The target is an SGNH hydrolase-type esterase domain-containing protein from Paenibacillus.

Target sequence: MLKLRVLDQLQRGERAFIVCIGDSITEQNYHLKGKLNYVGLLAERLMERYNRKSYVFNVGKSGDTSQGILDRLDEDALRFGADLITVMIGINDSVQGEAGIAPFKRNLEQIITRVMASGSEVLLLTQNALDYNIHEQAVLARTAYPEYAAAVQEVAAATDTPLCDIYSHWREYVQGSTNSHLMLMHDSIHPGAQGHAFIAGQIYHYLNIMPSAEELERSPHD

Starting minibinder sequence: NDLEFLSDSQLAWLAIFLFQMIFAAKEAAEDSDDDGDFFAKLIKDLRKAYKKVMDRQKKRRERKQ

All structures and effects on binding described here were computed predictions, not measurements.

## Step 1: K51F and M54F

The K51F and M54F variant was predicted to bind more weakly than its parent sequence, the starting design. On the binder's second helix, Lys51 had rested against the target's Ala213, and Met54 against its Met210. The variant had no reliable placement on the target. Rigid rings may have fitted poorly where flexible chains had been, but neither swap could be singled out.

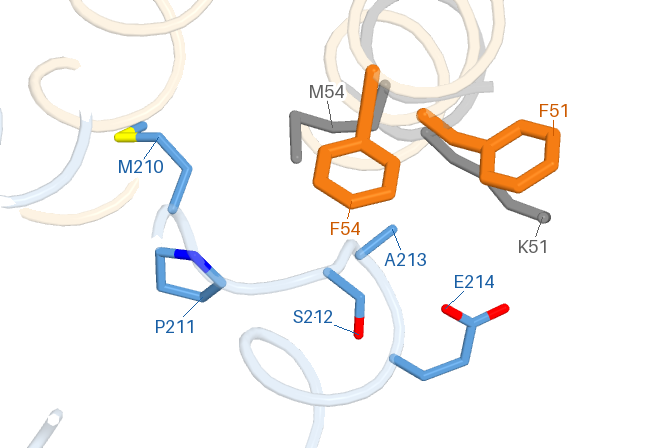
The K51F and M54F swaps near target Met210 and Ala213, with old side chains gray, new ones orange and target residues blue. Throughout, dashed lines are the polar contacts of just the one model drawn; the discussion ignores those that don't recur across predictions.

## Step 2: A15I

Between the parent sequence and the A15I variant, the better predicted binder was the variant. Ala15, on the binder's first helix, had only grazed the target's Met210. Isoleucine packed against it, probably burying more nonpolar surface. The binder's Gln57 and Arg61 also gained hydrogen bonds to target His205 and Asn208, respectively. A15I was carried forward.

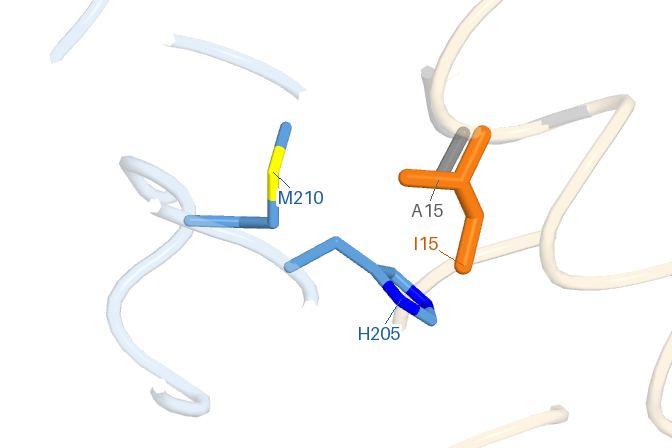
The A15I swap beside target His205 and Met210.

## Step 3: D8S and M21Q

D8S with M21Q likely made a far poorer binder than the parent sequence. In the binder's first helix, Asp8 had no lasting target contact, and Met21 only brushed the target's Tyr173. The variant could not be placed with confidence, which such marginal contacts did not explain.

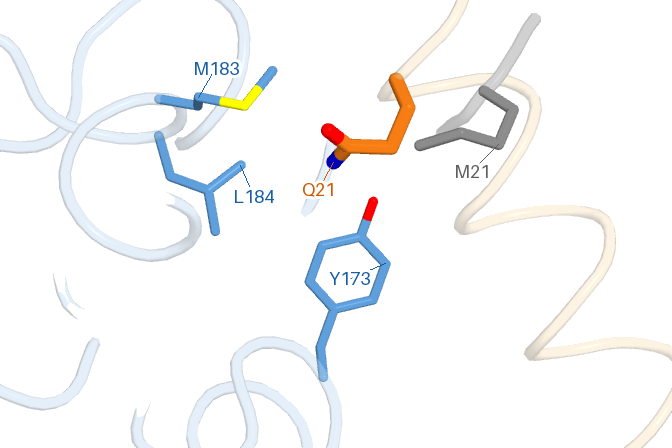
The M21Q swap, laid onto the earlier pose, near target Tyr173, Met183 and Leu184.

## Step 4: E30L and Y50E

The prediction was that E30L and Y50E greatly weakened binding. The binder's Glu30 had hardly reached target His221. Its Tyr50, however, had packed against target Met210, Ala213 and Leu216 and hydrogen-bonded to the backbone of Pro211. No dependable pose emerged. Putting a charge against that nonpolar patch seemed the likelier cause, though the swaps were not separated.

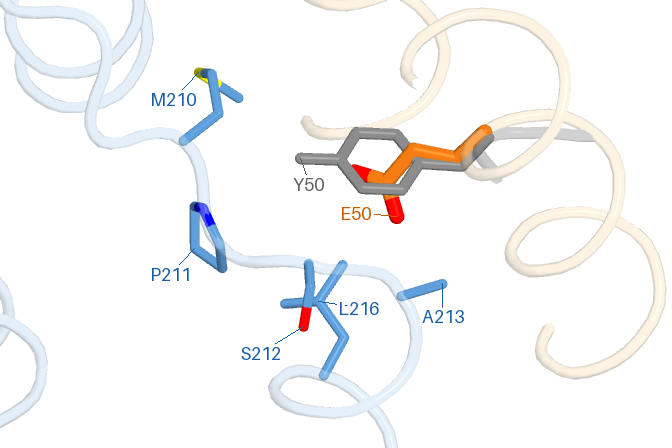
The Y50E swap, laid onto the earlier pose, among target Met210, Pro211, Ala213 and Leu216.

## Step 5: E30A and R61Q

The E30A and R61Q variant was expected to bind much more weakly than the parent sequence. Binder Glu30 had been peripheral, while Arg61, near the end of the second helix, had hydrogen-bonded to the target's Asn208. The shorter glutamine might have fallen short of that partner, but the variant's position was too uncertain to tell.

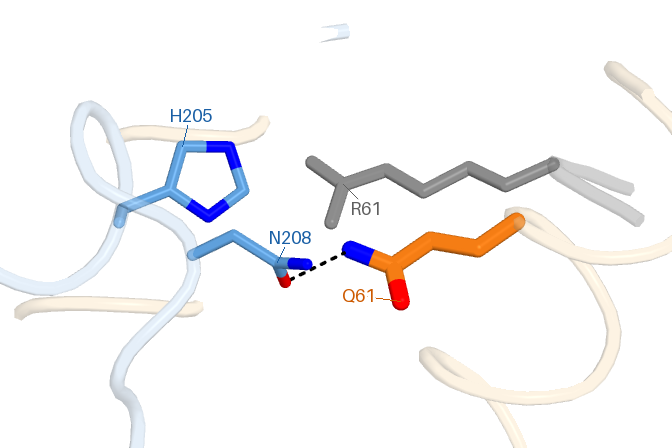
The R61Q swap near target His205 and Asn208.

## Step 6: A12S and F19W

Between the variant with A12S and F19W and the parent sequence, the predictions favored the parent. Binder Ser12 kept alanine's contact with target His205 and added a hydrogen bond. Trp19 kept phenylalanine's contacts with target Gly201, Tyr204, Met210, Pro211 and Leu216, and also reached Ala197.

Elsewhere, binder Gln20 gained a hydrogen bond to target Gln194, but binder Phe23, Met54 and Gln57 lost contacts with target Ala193, Met210 and His205, respectively. The larger ring may have nudged the helices out of place.

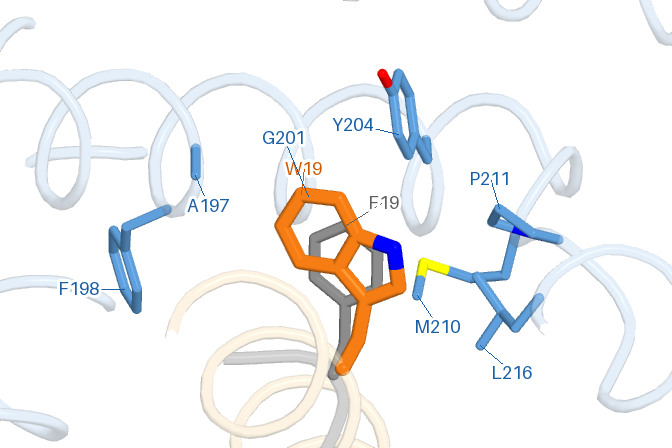
The F19W swap among target Ala197, Gly201, Tyr204, Met210, Pro211 and Leu216.

## Step 7: E30L and M54F

E30L with M54F was likely a much poorer binder than the parent sequence, and had no trustworthy pose. Binder Glu30 had only skimmed the target, whereas Met54 had packed against target Met210. This second setback involving Phe54 hinted that methionine fitted better, although each swap had only appeared in pairs.

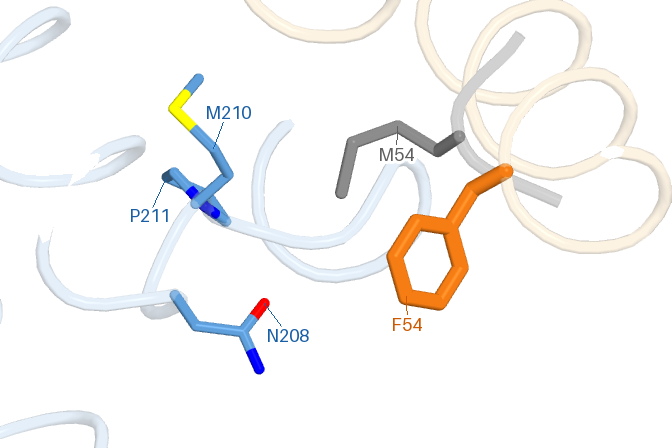
The M54F swap, laid onto the earlier pose, near target Asn208, Met210 and Pro211.

## Step 8: R47Y and Q57F

R47Y and Q57F, both on the binder's second helix, were predicted to weaken binding. Tyr47 kept arginine's packing against target Leu216 and Glu217 and added a hydrogen bond to the Leu216 backbone. Phe57 lay against target His205 but could not make glutamine's hydrogen bond. Binder Glu27 also lost its hydrogen bond to target Gln194. These polar losses may have outweighed the gains.

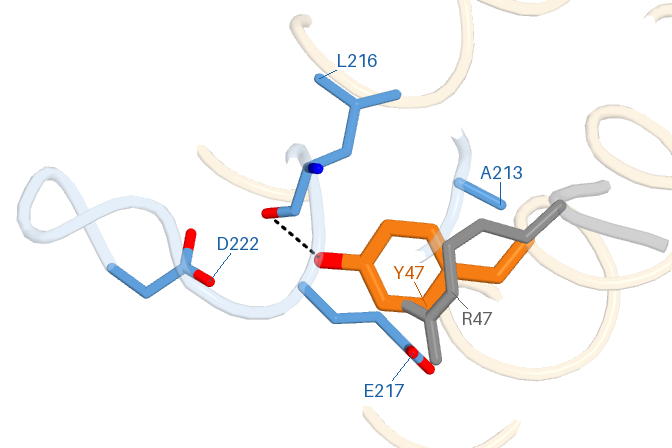
The R47Y swap beside target Leu216 and Glu217.

## Step 9: M21F and R47D

The M21F and R47D variant was expected to bind far more weakly than the parent sequence. Binder Met21 had scarcely met target Tyr173, while Arg47 had lain against target Leu216 and Glu217. Aspartate could have been repelled by that glutamate, but with two swaps and no credible pose, this remained conjecture.

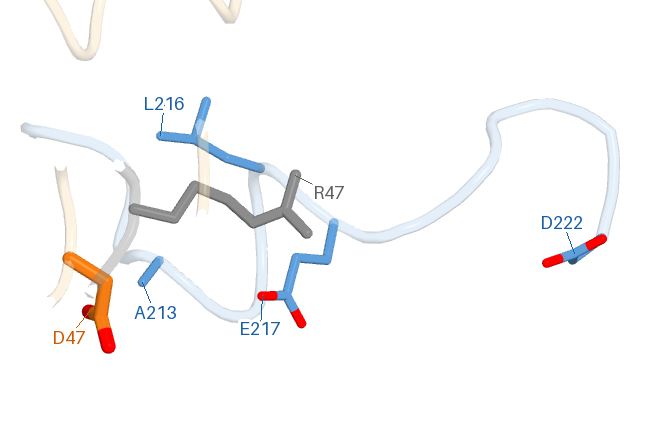
The R47D swap near target Leu216, Glu217 and Asp222.

## Step 10: Q20V and F23E

Comparing the Q20V and F23E variant with the parent sequence, the better predicted binder was the variant. Binder Gln20 had packed against target Tyr173 and Phe198 and hydrogen-bonded to the backbones of Gln194 and Phe198. Valine kept only the Phe198 packing. Binder Phe23 had covered target Ala193, Gln194 and Ala197, while glutamate touched only Ala197.

Along the same helix, binder Trp13, Ala24 and Glu27 gained packing against target Tyr173, Gln194 and Lys35, respectively, though Glu27 lost its hydrogen bond to Gln194. Smaller side chains may have let the helix settle better. Both swaps were kept.

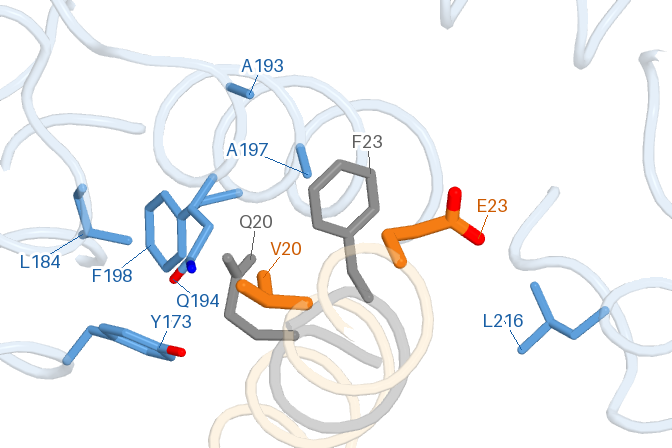
The Q20V and F23E swaps facing target Tyr173, Gln194, Ala197 and Phe198.

## Step 11: Y50R and R61K

Y50R with R61K likely gave a far poorer binder than the parent sequence, with no convincing placement. Binder Tyr50 had covered target Met210, Ser212, Ala213 and Leu216, and Arg61 had bonded to target Asn208. Both charges tried at position 50 had now accompanied large predicted losses, consistent with a preference for tyrosine's neutral ring.

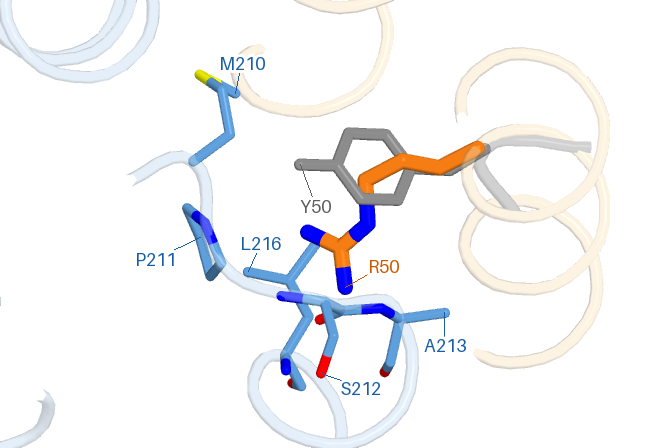
The Y50R swap, laid onto the earlier pose, among target Met210, Ser212, Ala213 and Leu216.

## Step 12: I16T

The prediction was that I16T sharply weakened binding. Ile16, in the binder's first helix, had packed against target Phe198, Gly201, Gln202 and Met210. Threonine reached only Tyr173 and Phe198. On the second helix, binder Arg47, Met54 and Gln57 lost interactions with target Glu217, Met210 and His205, respectively. A smaller, more polar side chain apparently left this central site underfilled.

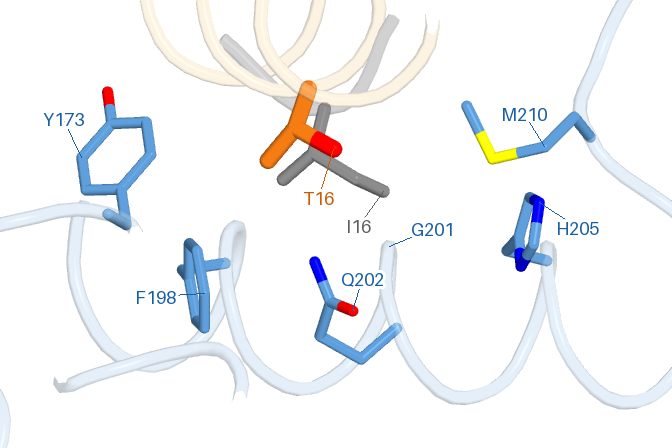
The I16T swap near target Tyr173, Phe198, Gly201, Gln202 and Met210.

## Step 13: Y50H

The Y50H variant was expected to bind much more weakly than the parent sequence. Histidine retained only tyrosine's contact with target Leu216, giving up the other packing and the hydrogen bond to the Pro211 backbone. Binder Ile16 also lost touch with target Met210. This lone swap suggested that a ring was not enough, and that tyrosine's reach and hydroxyl mattered.

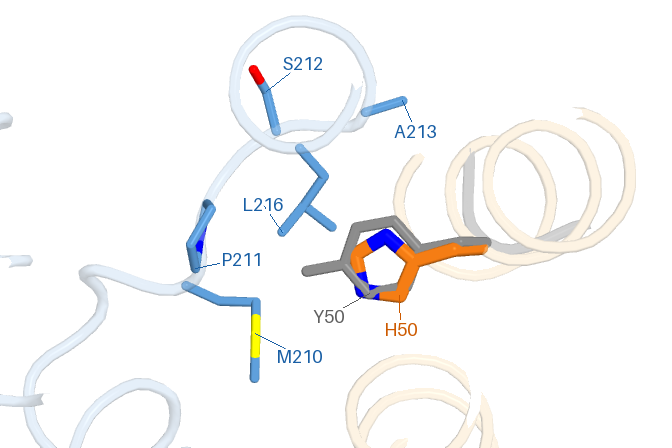
The Y50H swap near target Met210, Pro211, Ala213 and Leu216.

## Step 14: M21Q and R47A

Of the variant carrying M21Q and R47A and the parent sequence, the variant was the stronger predicted binder. Binder Gln21, like methionine, merely brushed target Tyr173. Ala47 still touched target Glu217 but gave up arginine's salt bridge to it and contact with Leu216. Binder Lys26 now packed against that leucine, perhaps using the freed space. Both swaps were carried forward, with their separate contributions unknown.

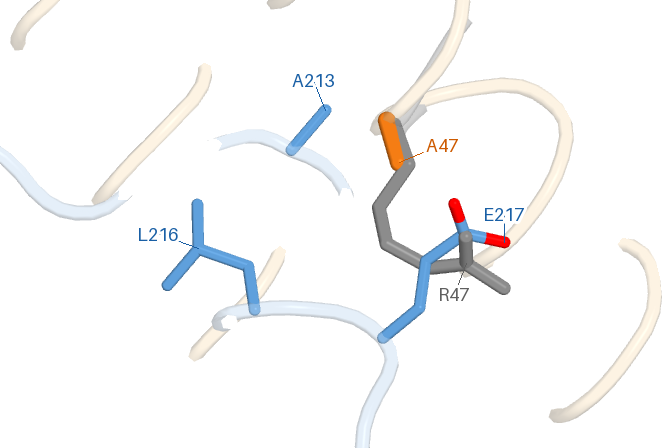
The R47A swap near target Ala213, Leu216 and Glu217.

## Step 15: F19V and E30I

F19V with E30I was likely a far poorer binder than the parent sequence. Binder Phe19 had filled a site formed by target Ala197, Gly201, Tyr204, Met210, Pro211 and Leu216, which valine hardly reached. Binder Ile30 packed against target Pro220, which glutamate had only grazed. The loss of the ring's broad nonpolar contact probably dominated, though it was not tested alone.

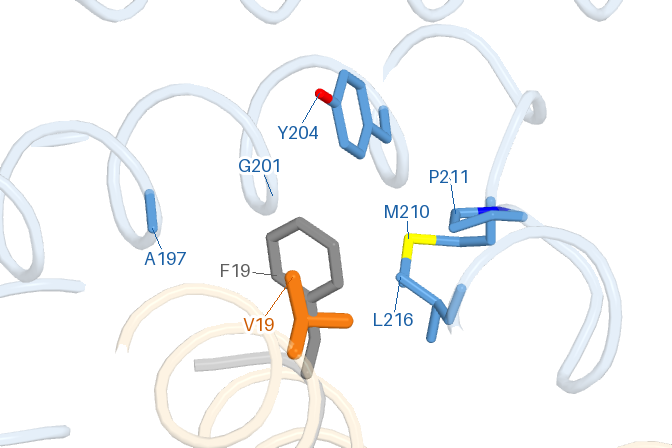
The F19V swap among target Ala197, Tyr204, Met210 and Leu216.

## Step 16: D8S

D8S was predicted to leave binding about unchanged, and was not kept. Neither aspartate nor serine at this binder position held a target contact. Since the parent sequence already carried M21Q, the pair that fared so poorly in step 3 was tolerated here, suggesting that its effect depended on the surrounding sequence.

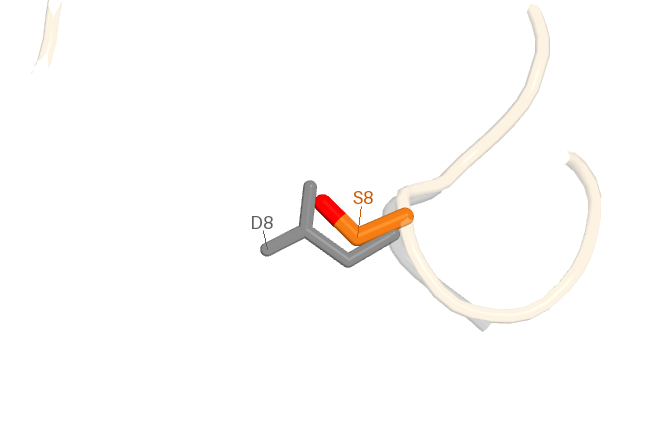
The D8S swap, with no target residue close enough to be drawn.

## Step 17: A40R and K51E

The A40R and K51E variant was expected to bind on par with the parent sequence, which stayed in place. Binder position 40 made no steady target contact with either residue. Glu51 rested against target Ala213 as lysine had, suggesting that charge mattered little there, although binder Lys26 lost its packing against target Leu216.

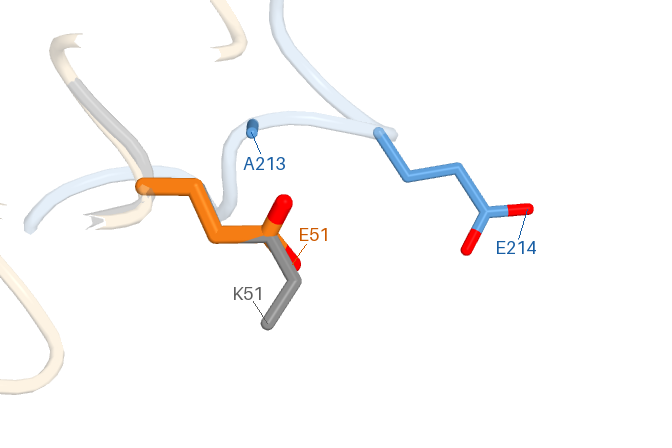
The K51E swap beside target Ala213 and Glu214.

## What the target favored

The best design came from step 14 and combined A15I, Q20V, M21Q, F23E and R47A. It had a confidently modelled interface and was predicted to bind far better than the starting design.

Final sequence: NDLEFLSDSQLAWLIIFLFVQIEAAKEAAEDSDDDGDFFAKLIKDLAKAYKKVMDRQKKRRERKQ

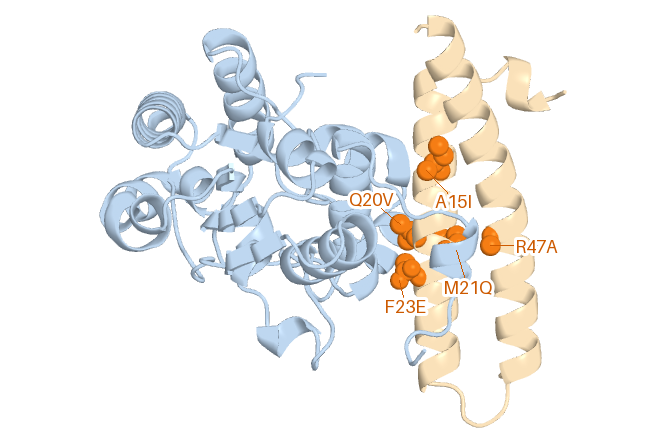
The final complex, with the target pale blue, the binder pale orange and side chains differing from the start as orange spheres.

The predictions favored a close nonpolar fit around the target's Met210, supplied by binder Ile15, Ile16, Phe19, Tyr50 and Met54. Single swaps gave the firmest support: isoleucine over alanine at 15, isoleucine over threonine at 16, and tyrosine, with its bond to the target's Pro211 backbone, over histidine at 50. Paired swaps pointed to a medium-sized ring at 19 and a flexible chain at 54.

Around that core, the predictions favored smaller side chains at binder positions 20, 23 and 47, even at the cost of hydrogen bonds or a salt bridge. They also leaned toward keeping binder Gln57 and Arg61 as polar partners for target His205 and Asn208.

The changes to avoid, by these predictions, were shrinking binder residues 16, 19 or 50, placing a charge at 50, and adding aromatic bulk at 19 or 54. Every variant that replaced binder Glu30 also fared much worse, though always with a second swap and for no reason its own contacts revealed.